User: The target is UPF0179 protein Mpal_0949 from Methanosphaerula palustris, with this sequence: MAEIKSKVTLIGAMLARPGLEFIYEGELPACEQCKVRKACNNLKVGRKYRVLSIRATVHGCSVHLNGACAVEIVESPMVGLIKADLAIANSRILPDLSCTQSECKSYPLCHPDGVVSGERYMVSEVLGNAPDHCDKGRSLKLVELLPI

The starting design is a 63-residue minibinder: NRVKRLIRRYIQFSNNKYFIKNLEEKKFSEESLKDLYKGMRRAGFSKSETLLVVRYLRRKYLQ

This is the structural model for those sequences.
Amino acid sequence: MAEIKSKVTLIGAMLARPGLEFIYEGELPACEQCKVRKACNNLKVGRKYRVLSIRATVHGCSVHLNGACAVEIVESPMVGLIKADLAIANSRILPDLSCTQSECKSYPLCHPDGVVSGERYMVSEVLGNAPDHCDKGRSLKLVELLPI
Amino acid sequence: NRVKRLIRRYIQFSNNKYFIKNLEEKKFSEESLKDLYKGMRRAGFSKSETLLVVRYLRRKYLQ
């Protein structure tokens, strides 16, 4: 069973609000000399997060105007398409991101934000049939994914 | 135009000294464009806004 893990990180004080979702894009060179570097860059690149609450503490920041504030976050669920034979609730899968048909109507769901190549995810819920046809003729199901 | 407004906004709302230096020197690399992408995204610019600027600067100043 995947644990719901919250953690504290720092994001731009001007951006912070409960319910904000963001993709962590990695560390900037400007962060190398920052006193809170580790606390601000304690996330996994490419993963999607959601802000649960905002802490009052604000730190000076060489990236964010008006500083960075501490926030409590969780990894956010993602919605995507996987092969129908893999769409089993509570199973663990390795998403196949190899399709290059960028013009396909399903492409954004086949490459959901927050899903990182080579990493495993739990199918937390099977949501139903794919909303559009797969240009490659694959049988796909719409699922909710959680990071492991 | 729109790209120049986005660049001005990023400069006004960011302390990204590396980007300012690259812009002044009119000199970008693949790595500095990747860093720009990250910086704009962490400053709250949308993916489309960020890509518009990155692609413009790539086209204009990539070494």

What is the site like?

Advisor: It takes in the target's helical M14 and L15, a strand and loop from F22 to L28, and another loop from C61 to L65. The starting design has no reliably predicted placement there. All structures and binding effects here are computed, not measured.

User: Does binding go down after the binder edit F to Y at position 13?

Advisor: No, predicted binding goes up, and this variant becomes the running best. The binder now has a defined pose, with Y13 in its first helix resting against target M14 and making a backbone hydrogen bond with target L65. Tyrosine adds only a hydroxyl, so a more polar side chain may suit this spot.

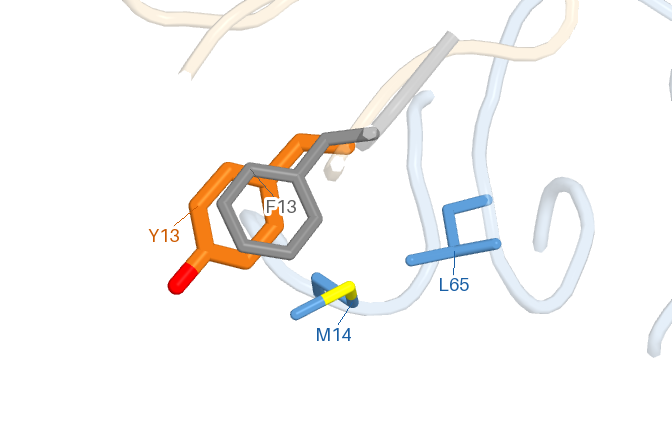
F to Y at position 13, with the old side chain gray, the new one orange, and target M14 and L65 blue. The close-ups each come from a single predicted structure, whose polar contacts are dashed; the text follows the consensus of the predictions, so the two can differ.

User: Would you expect N to G at position 15 to destabilise that complex?

Advisor: Yes, it is predicted to be far less stable, so asparagine stays. In the running best, binder loop residue N15 touches target S62 and hydrogen bonds to the backbone of target C61 and V63. With glycine, no dependable pose emerges, suggesting that this arrangement relies on the asparagine side chain.

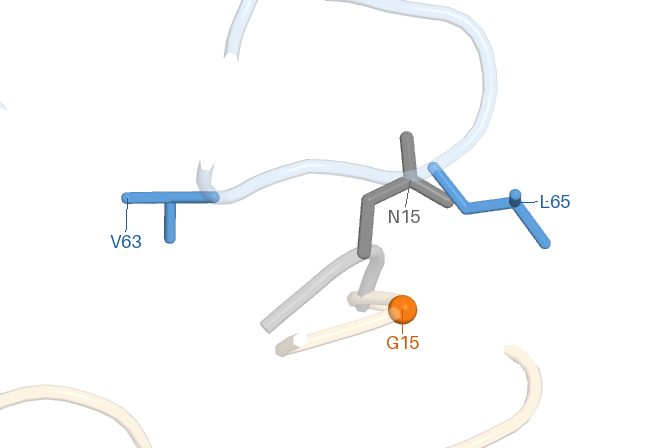
N to G at position 15 near target V63 and L65, with the old binder laid onto the new pose.

User: Does Y to A at position 13 enhance binding?

Advisor: No, it reduces predicted binding. Alanine keeps the backbone bond with target L65 but loses the packing against target M14, which may explain the drop. Binder S14 also loses its hydrogen bond to target V63, while binder N15 gains one to target H64.

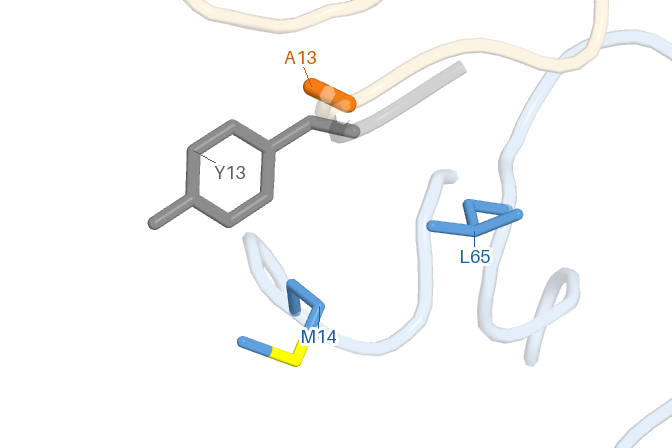
Y to A at position 13, beside target M14 and L65.

User: After Y to D at position 18, does binding go down?

Advisor: Yes, it is predicted to fall. Y18, in the binder's second helix, lies against target P29 and A30, whereas the aspartate variant cannot be placed reliably. A short, charged side chain is probably a poor match for that nonpolar patch.

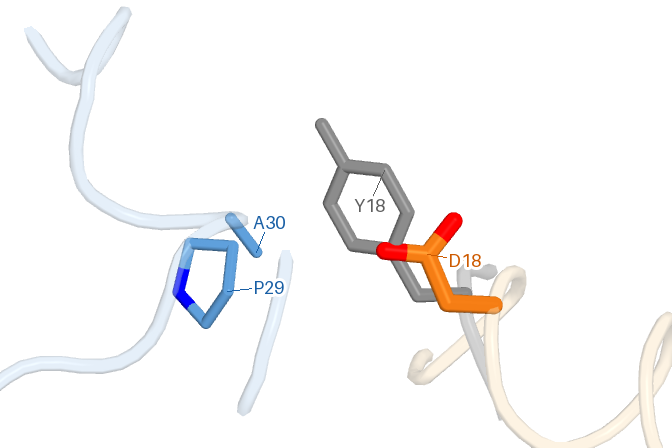
Y to D at position 18, with target P29 and A30.

User: Would R to N at position 41 destabilise the complex?

Advisor: Yes, the modelled complex is less stable. R41, in the binder's third helix, lies along target E25 and forms a salt bridge with it. Asparagine has neither the reach nor the positive charge, which may be why the pose becomes uncertain.

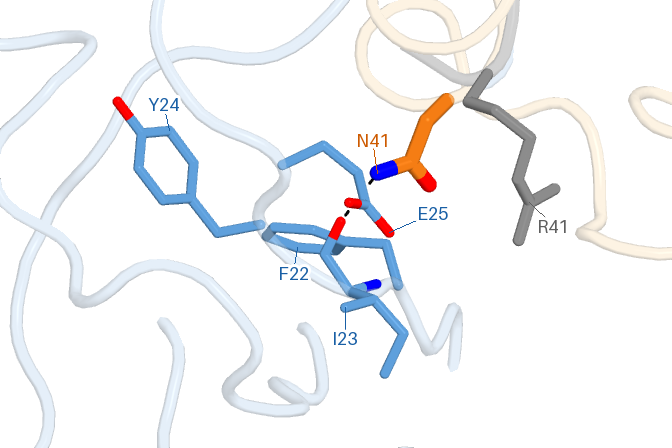
R to N at position 41, alongside target F22, I23, Y24 and E25.

User: Does Y to L at position 13 enhance binding?

Advisor: No, binding is computed to weaken. Tyrosine's contacts with target M14 and L65 give way to an unsettled placement. Together with phenylalanine and alanine, this suggests that a purely nonpolar side chain is not enough here.

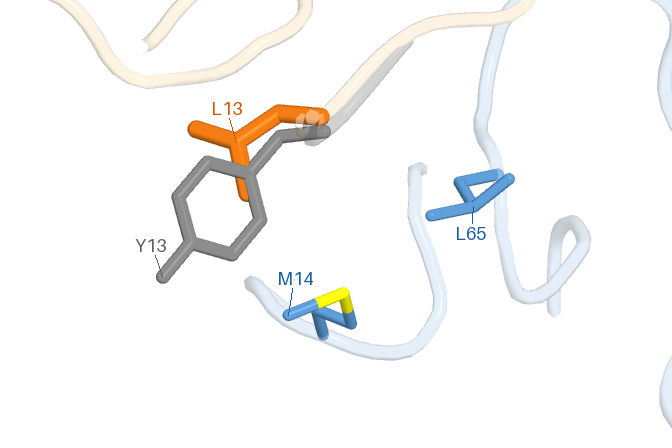
Y to L at position 13, next to target M14 and L65.

User: Does binding drop with N to V at position 15?

Advisor: Yes, predicted binding drops sharply, and no clear pose remains. Valine's side chain cannot replace asparagine's hydrogen bond to the backbone of target C61, and its branching may also sit awkwardly in the binder's loop.

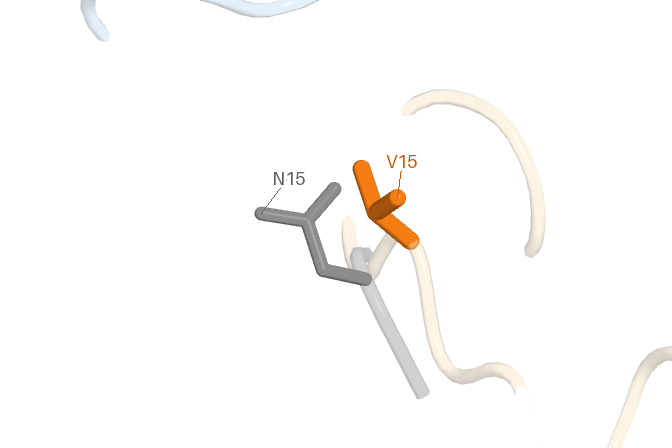
N to V at position 15, with the old binder laid onto the new pose and no target residue near enough to draw.

User: Would you expect Y to H at position 37 to destabilise the complex?

Advisor: No, predicted stability stays about the same, and the running best keeps tyrosine. Either ring, on the binder's third helix, only grazes target E25, so little seems to depend on the choice. Nearby, binder R42 gains contact with target E25, while binder K38 loses contact with target L28.

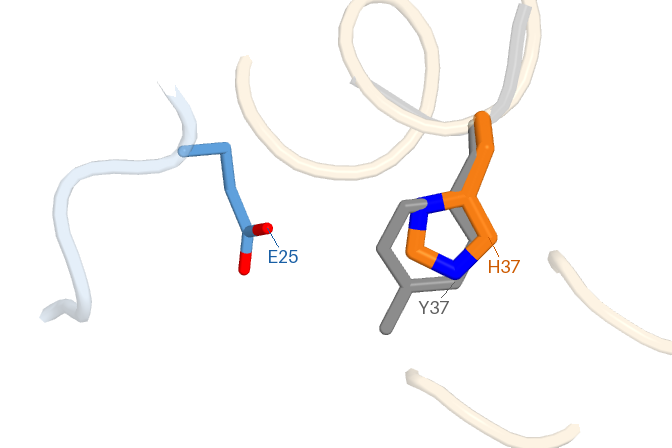
Y to H at position 37, with target E25.

User: Does N to R at position 15 enhance binding?

Advisor: No, the prediction is that it probably reduces binding. Arginine retains the contacts with target C61 and S62 and adds target L65, but gives up the backbone bond with target V63. Binder Y13 and S14 lose their hydrogen bonds to that loop, and binder Y18 leaves target A30. The longer side chain may make its contacts at its neighbours' expense.

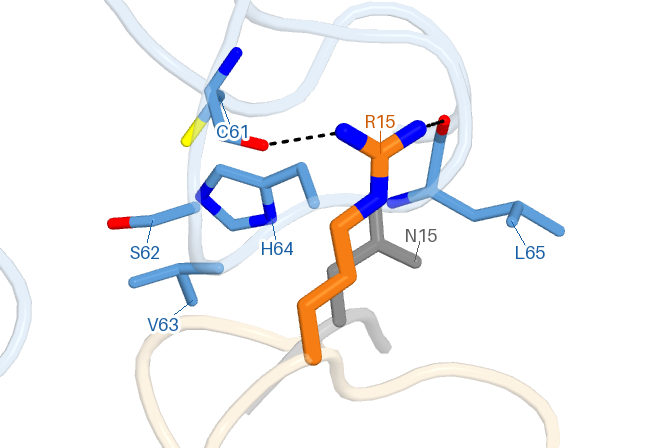
N to R at position 15, beside target C61 through L65.

User: After G to L at position 39, does binding go down?

Advisor: No, predicted binding rises greatly, and this variant, which also carries Y13, becomes the running best. Glycine in the binder's third helix hardly reaches target L28, but leucine packs against both L28 and V63 of the target, plausibly filling a hydrophobic gap.

The pose also shifts. Binder Y13 loses its packing on target M14 and its backbone bond with target L65. Binder N15 now hydrogen bonds with target L65 and N66, and binder S14 trades a hydrogen bond to target V63 for one to target H64.

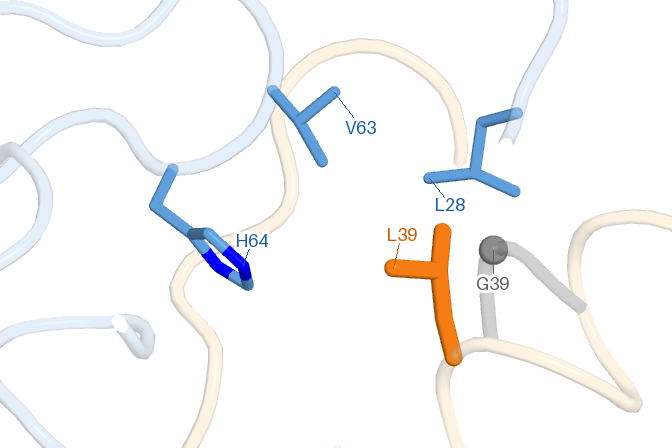
G to L at position 39, with target L28, V63 and H64.

User: Would R to K at position 42 destabilise this complex?

Advisor: No, its stability is expected to stay about level, and arginine is retained. R42, in the binder's third helix, packs against target F22 and Y24, pairs backbones with target I23, and hydrogen bonds to target G26 and N41. Lysine keeps the F22 and I23 contacts and bonds instead to the backbone of target L10 and C40. Either long, positive side chain seems able to find polar partners here.

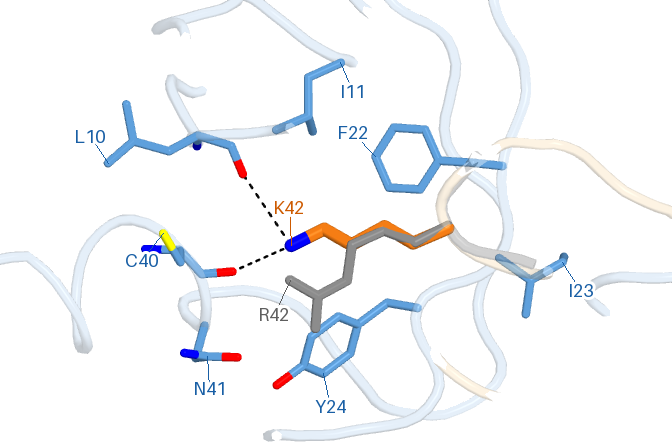
R to K at position 42, among target residues including L10, F22, I23, Y24, C40 and N41.

User: Does R to L at position 42 enhance binding?

Advisor: No, it lowers modelled binding. Leucine touches target L15 and F22, but arginine's hydrogen bonds and its contact with target Y24 disappear. Binder S14 and N15 also lose hydrogen bonds, although binder K17 gains contacts with target C61 to V63. Packing alone apparently cannot replace a long side chain with a hydrogen-bonding tip.

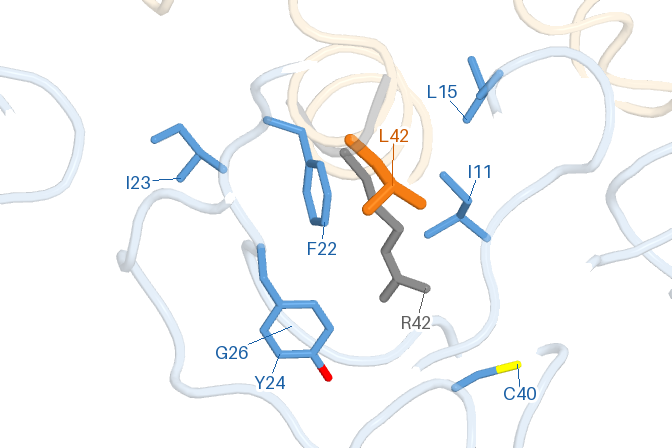
R to L at position 42, among target residues including L15, F22, I23, Y24 and G26.

User: On the current running best, does binding go down with N to G at position 15?

Advisor: No, predicted binding goes up slightly, and glycine is carried forward. The backbone bond with target L65 survives, while asparagine's packing on target M14 and L65 and its bond to target N66 are lost. Binder K17 gains a hydrogen bond to target C61 and touches target V63 and H64.

The same edit is very costly before binder L39 is present. In the shifted pose, position 15 seems to work mainly through its backbone, and glycine may let its neighbours settle closer.

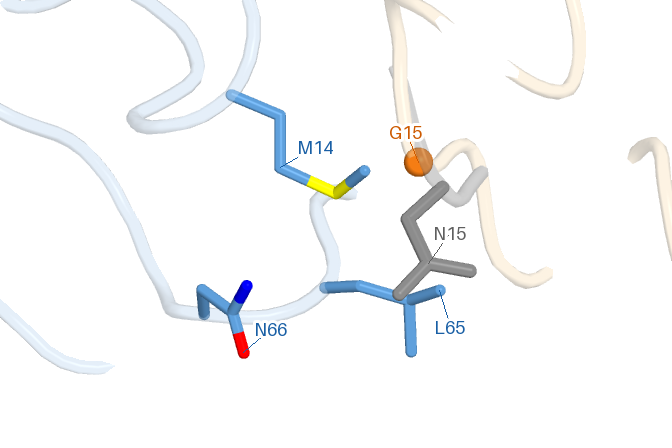
N to G at position 15, with target M14, L65 and N66.

User: Would you expect S to A at position 32 to destabilise the complex?

Advisor: Yes, computed stability falls, so serine stays. Neither residue, in the binder's third helix, makes a lasting contact with the target, and the contacts do not explain this result.

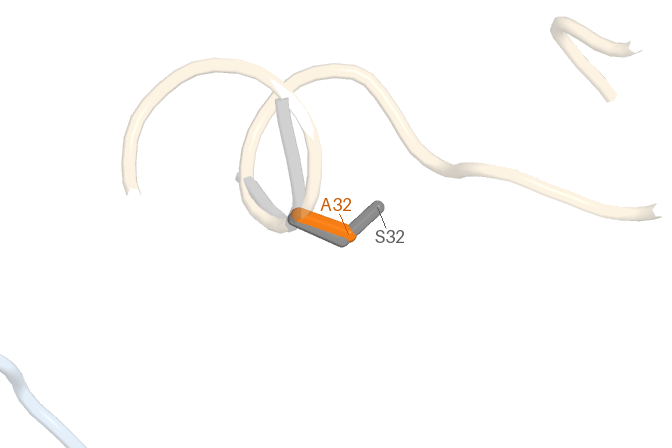
S to A at position 32, with no target residue close enough to draw.

User: Does Y to E at position 13 enhance binding?

Advisor: Yes, it enhances predicted binding and joins the running best. In this pose, tyrosine and glutamate alike only brush target M14 and L15. Elsewhere, binder K17 exchanges contact with target H64 for S62, and binder R42 bonds to the backbone of target L10 and C40 instead of G26. The ring seems dispensable since the pose shift, though glutamate's own contacts do not account for the gain.

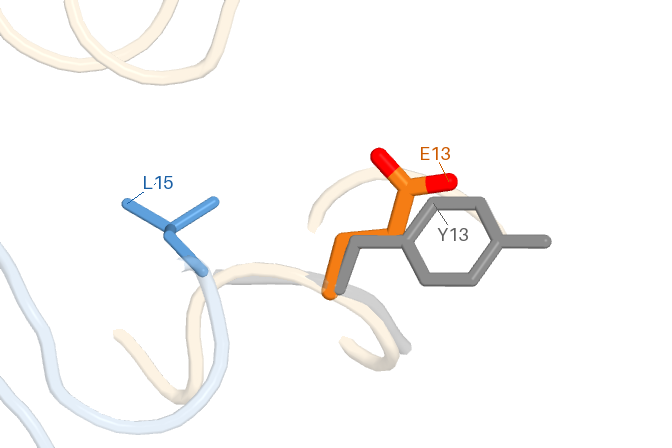
Y to E at position 13, near target L15.

User: After A to V at position 43, does binding go down?

Advisor: Yes, predicted binding falls steeply. Both residues meet target L15 from the binder's third helix. With valine, however, binder L39 loses target V63, binder K17 loses target S62, and binder R41 loses its salt bridge with target E25. The extra bulk probably pushes the helix out of a close fit.

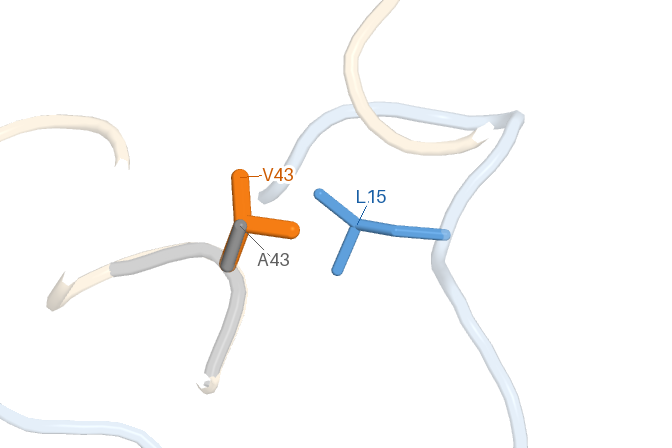
A to V at position 43, beside target L15.

User: Would K to Q at position 17 destabilise the complex?

Advisor: Yes, it is predicted to be slightly less stable, so lysine stays. K17, in the binder's second helix, hydrogen bonds to the backbone of target C61 and lies across target S62, V63 and L65. Glutamine preserves only the L65 contact and a backbone bond with target V63. Lysine's longer chain and charged tip may follow this loop better.

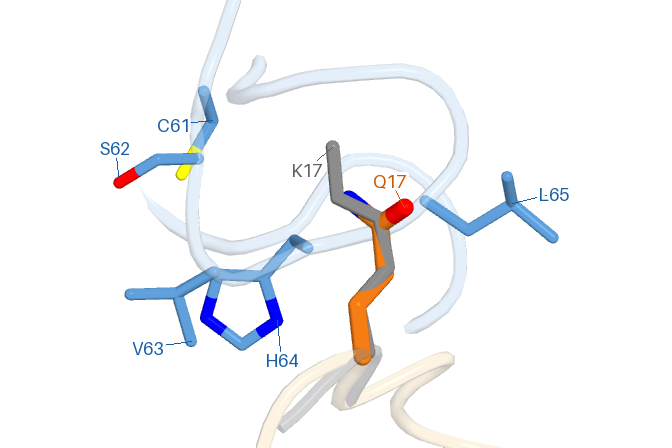
K to Q at position 17, alongside target C61 through L65.

User: Does Y to L at position 18 enhance binding?

Advisor: No, predicted binding is essentially unaltered, and tyrosine is kept. Tyrosine touches target A30 and V63, while leucine reaches only V63. Binder R41 loses its salt bridge with target E25, and binder K17 gains contact with target H64. In this pose, a sizeable hydrophobic side chain seems adequate without a ring.

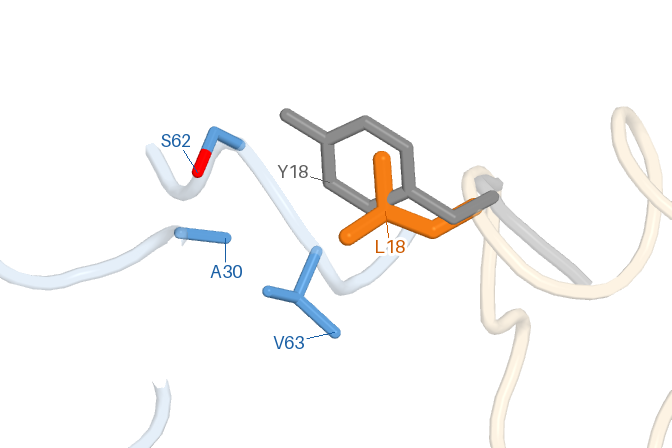
Y to L at position 18, with target A30, S62 and V63.

User: Which design comes out best overall?

Advisor: The one that differs from the start by F to E at position 13, N to G at position 15 and G to L at position 39. It is predicted to bind far better than the start, with a confidently modelled interface. Its sequence is: NRVKRLIRRYIQESGNKYFIKNLEEKKFSEESLKDLYKLMRRAGFSKSETLLVVRYLRRKYLQ

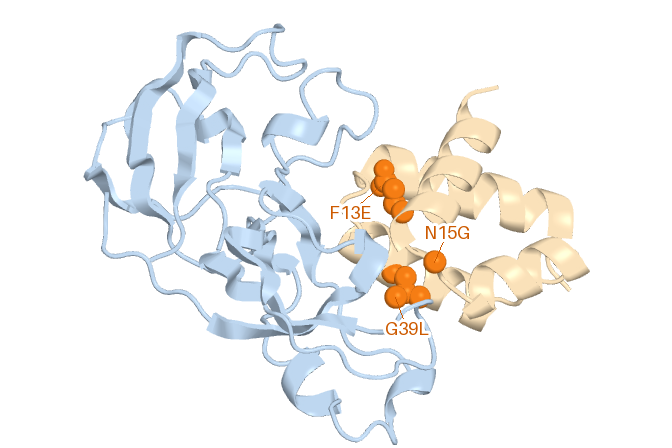
The whole final complex, with the target pale blue, the binder pale orange, and side chains that differ from the start as orange spheres.

User: What does this target want from a binder?

Advisor: The predictions favor an interface built around the binder's third helix. Leucine at position 39 covers target L28 and V63, and a small alanine at 43 fits against target L15. Arginine at 41 forms salt bridges with target E25 and D113, while arginine or lysine at 42 combines packing on target F22 with hydrogen bonds.

Along the target's C61 to L65 loop, they favor backbone hydrogen bonds from binder positions 14, 15 and 17, with lysine slightly preferred at 17 and tyrosine or leucine at 18. Binder positions 13 and 15 depend on the pose: tyrosine and asparagine do best without L39, but glutamate and, narrowly, glycine do better with it.

They argue against aspartate at binder position 18, alanine at 32, a short neutral side chain at 41, a purely hydrophobic one at 42 and, especially, valine's added bulk at 43.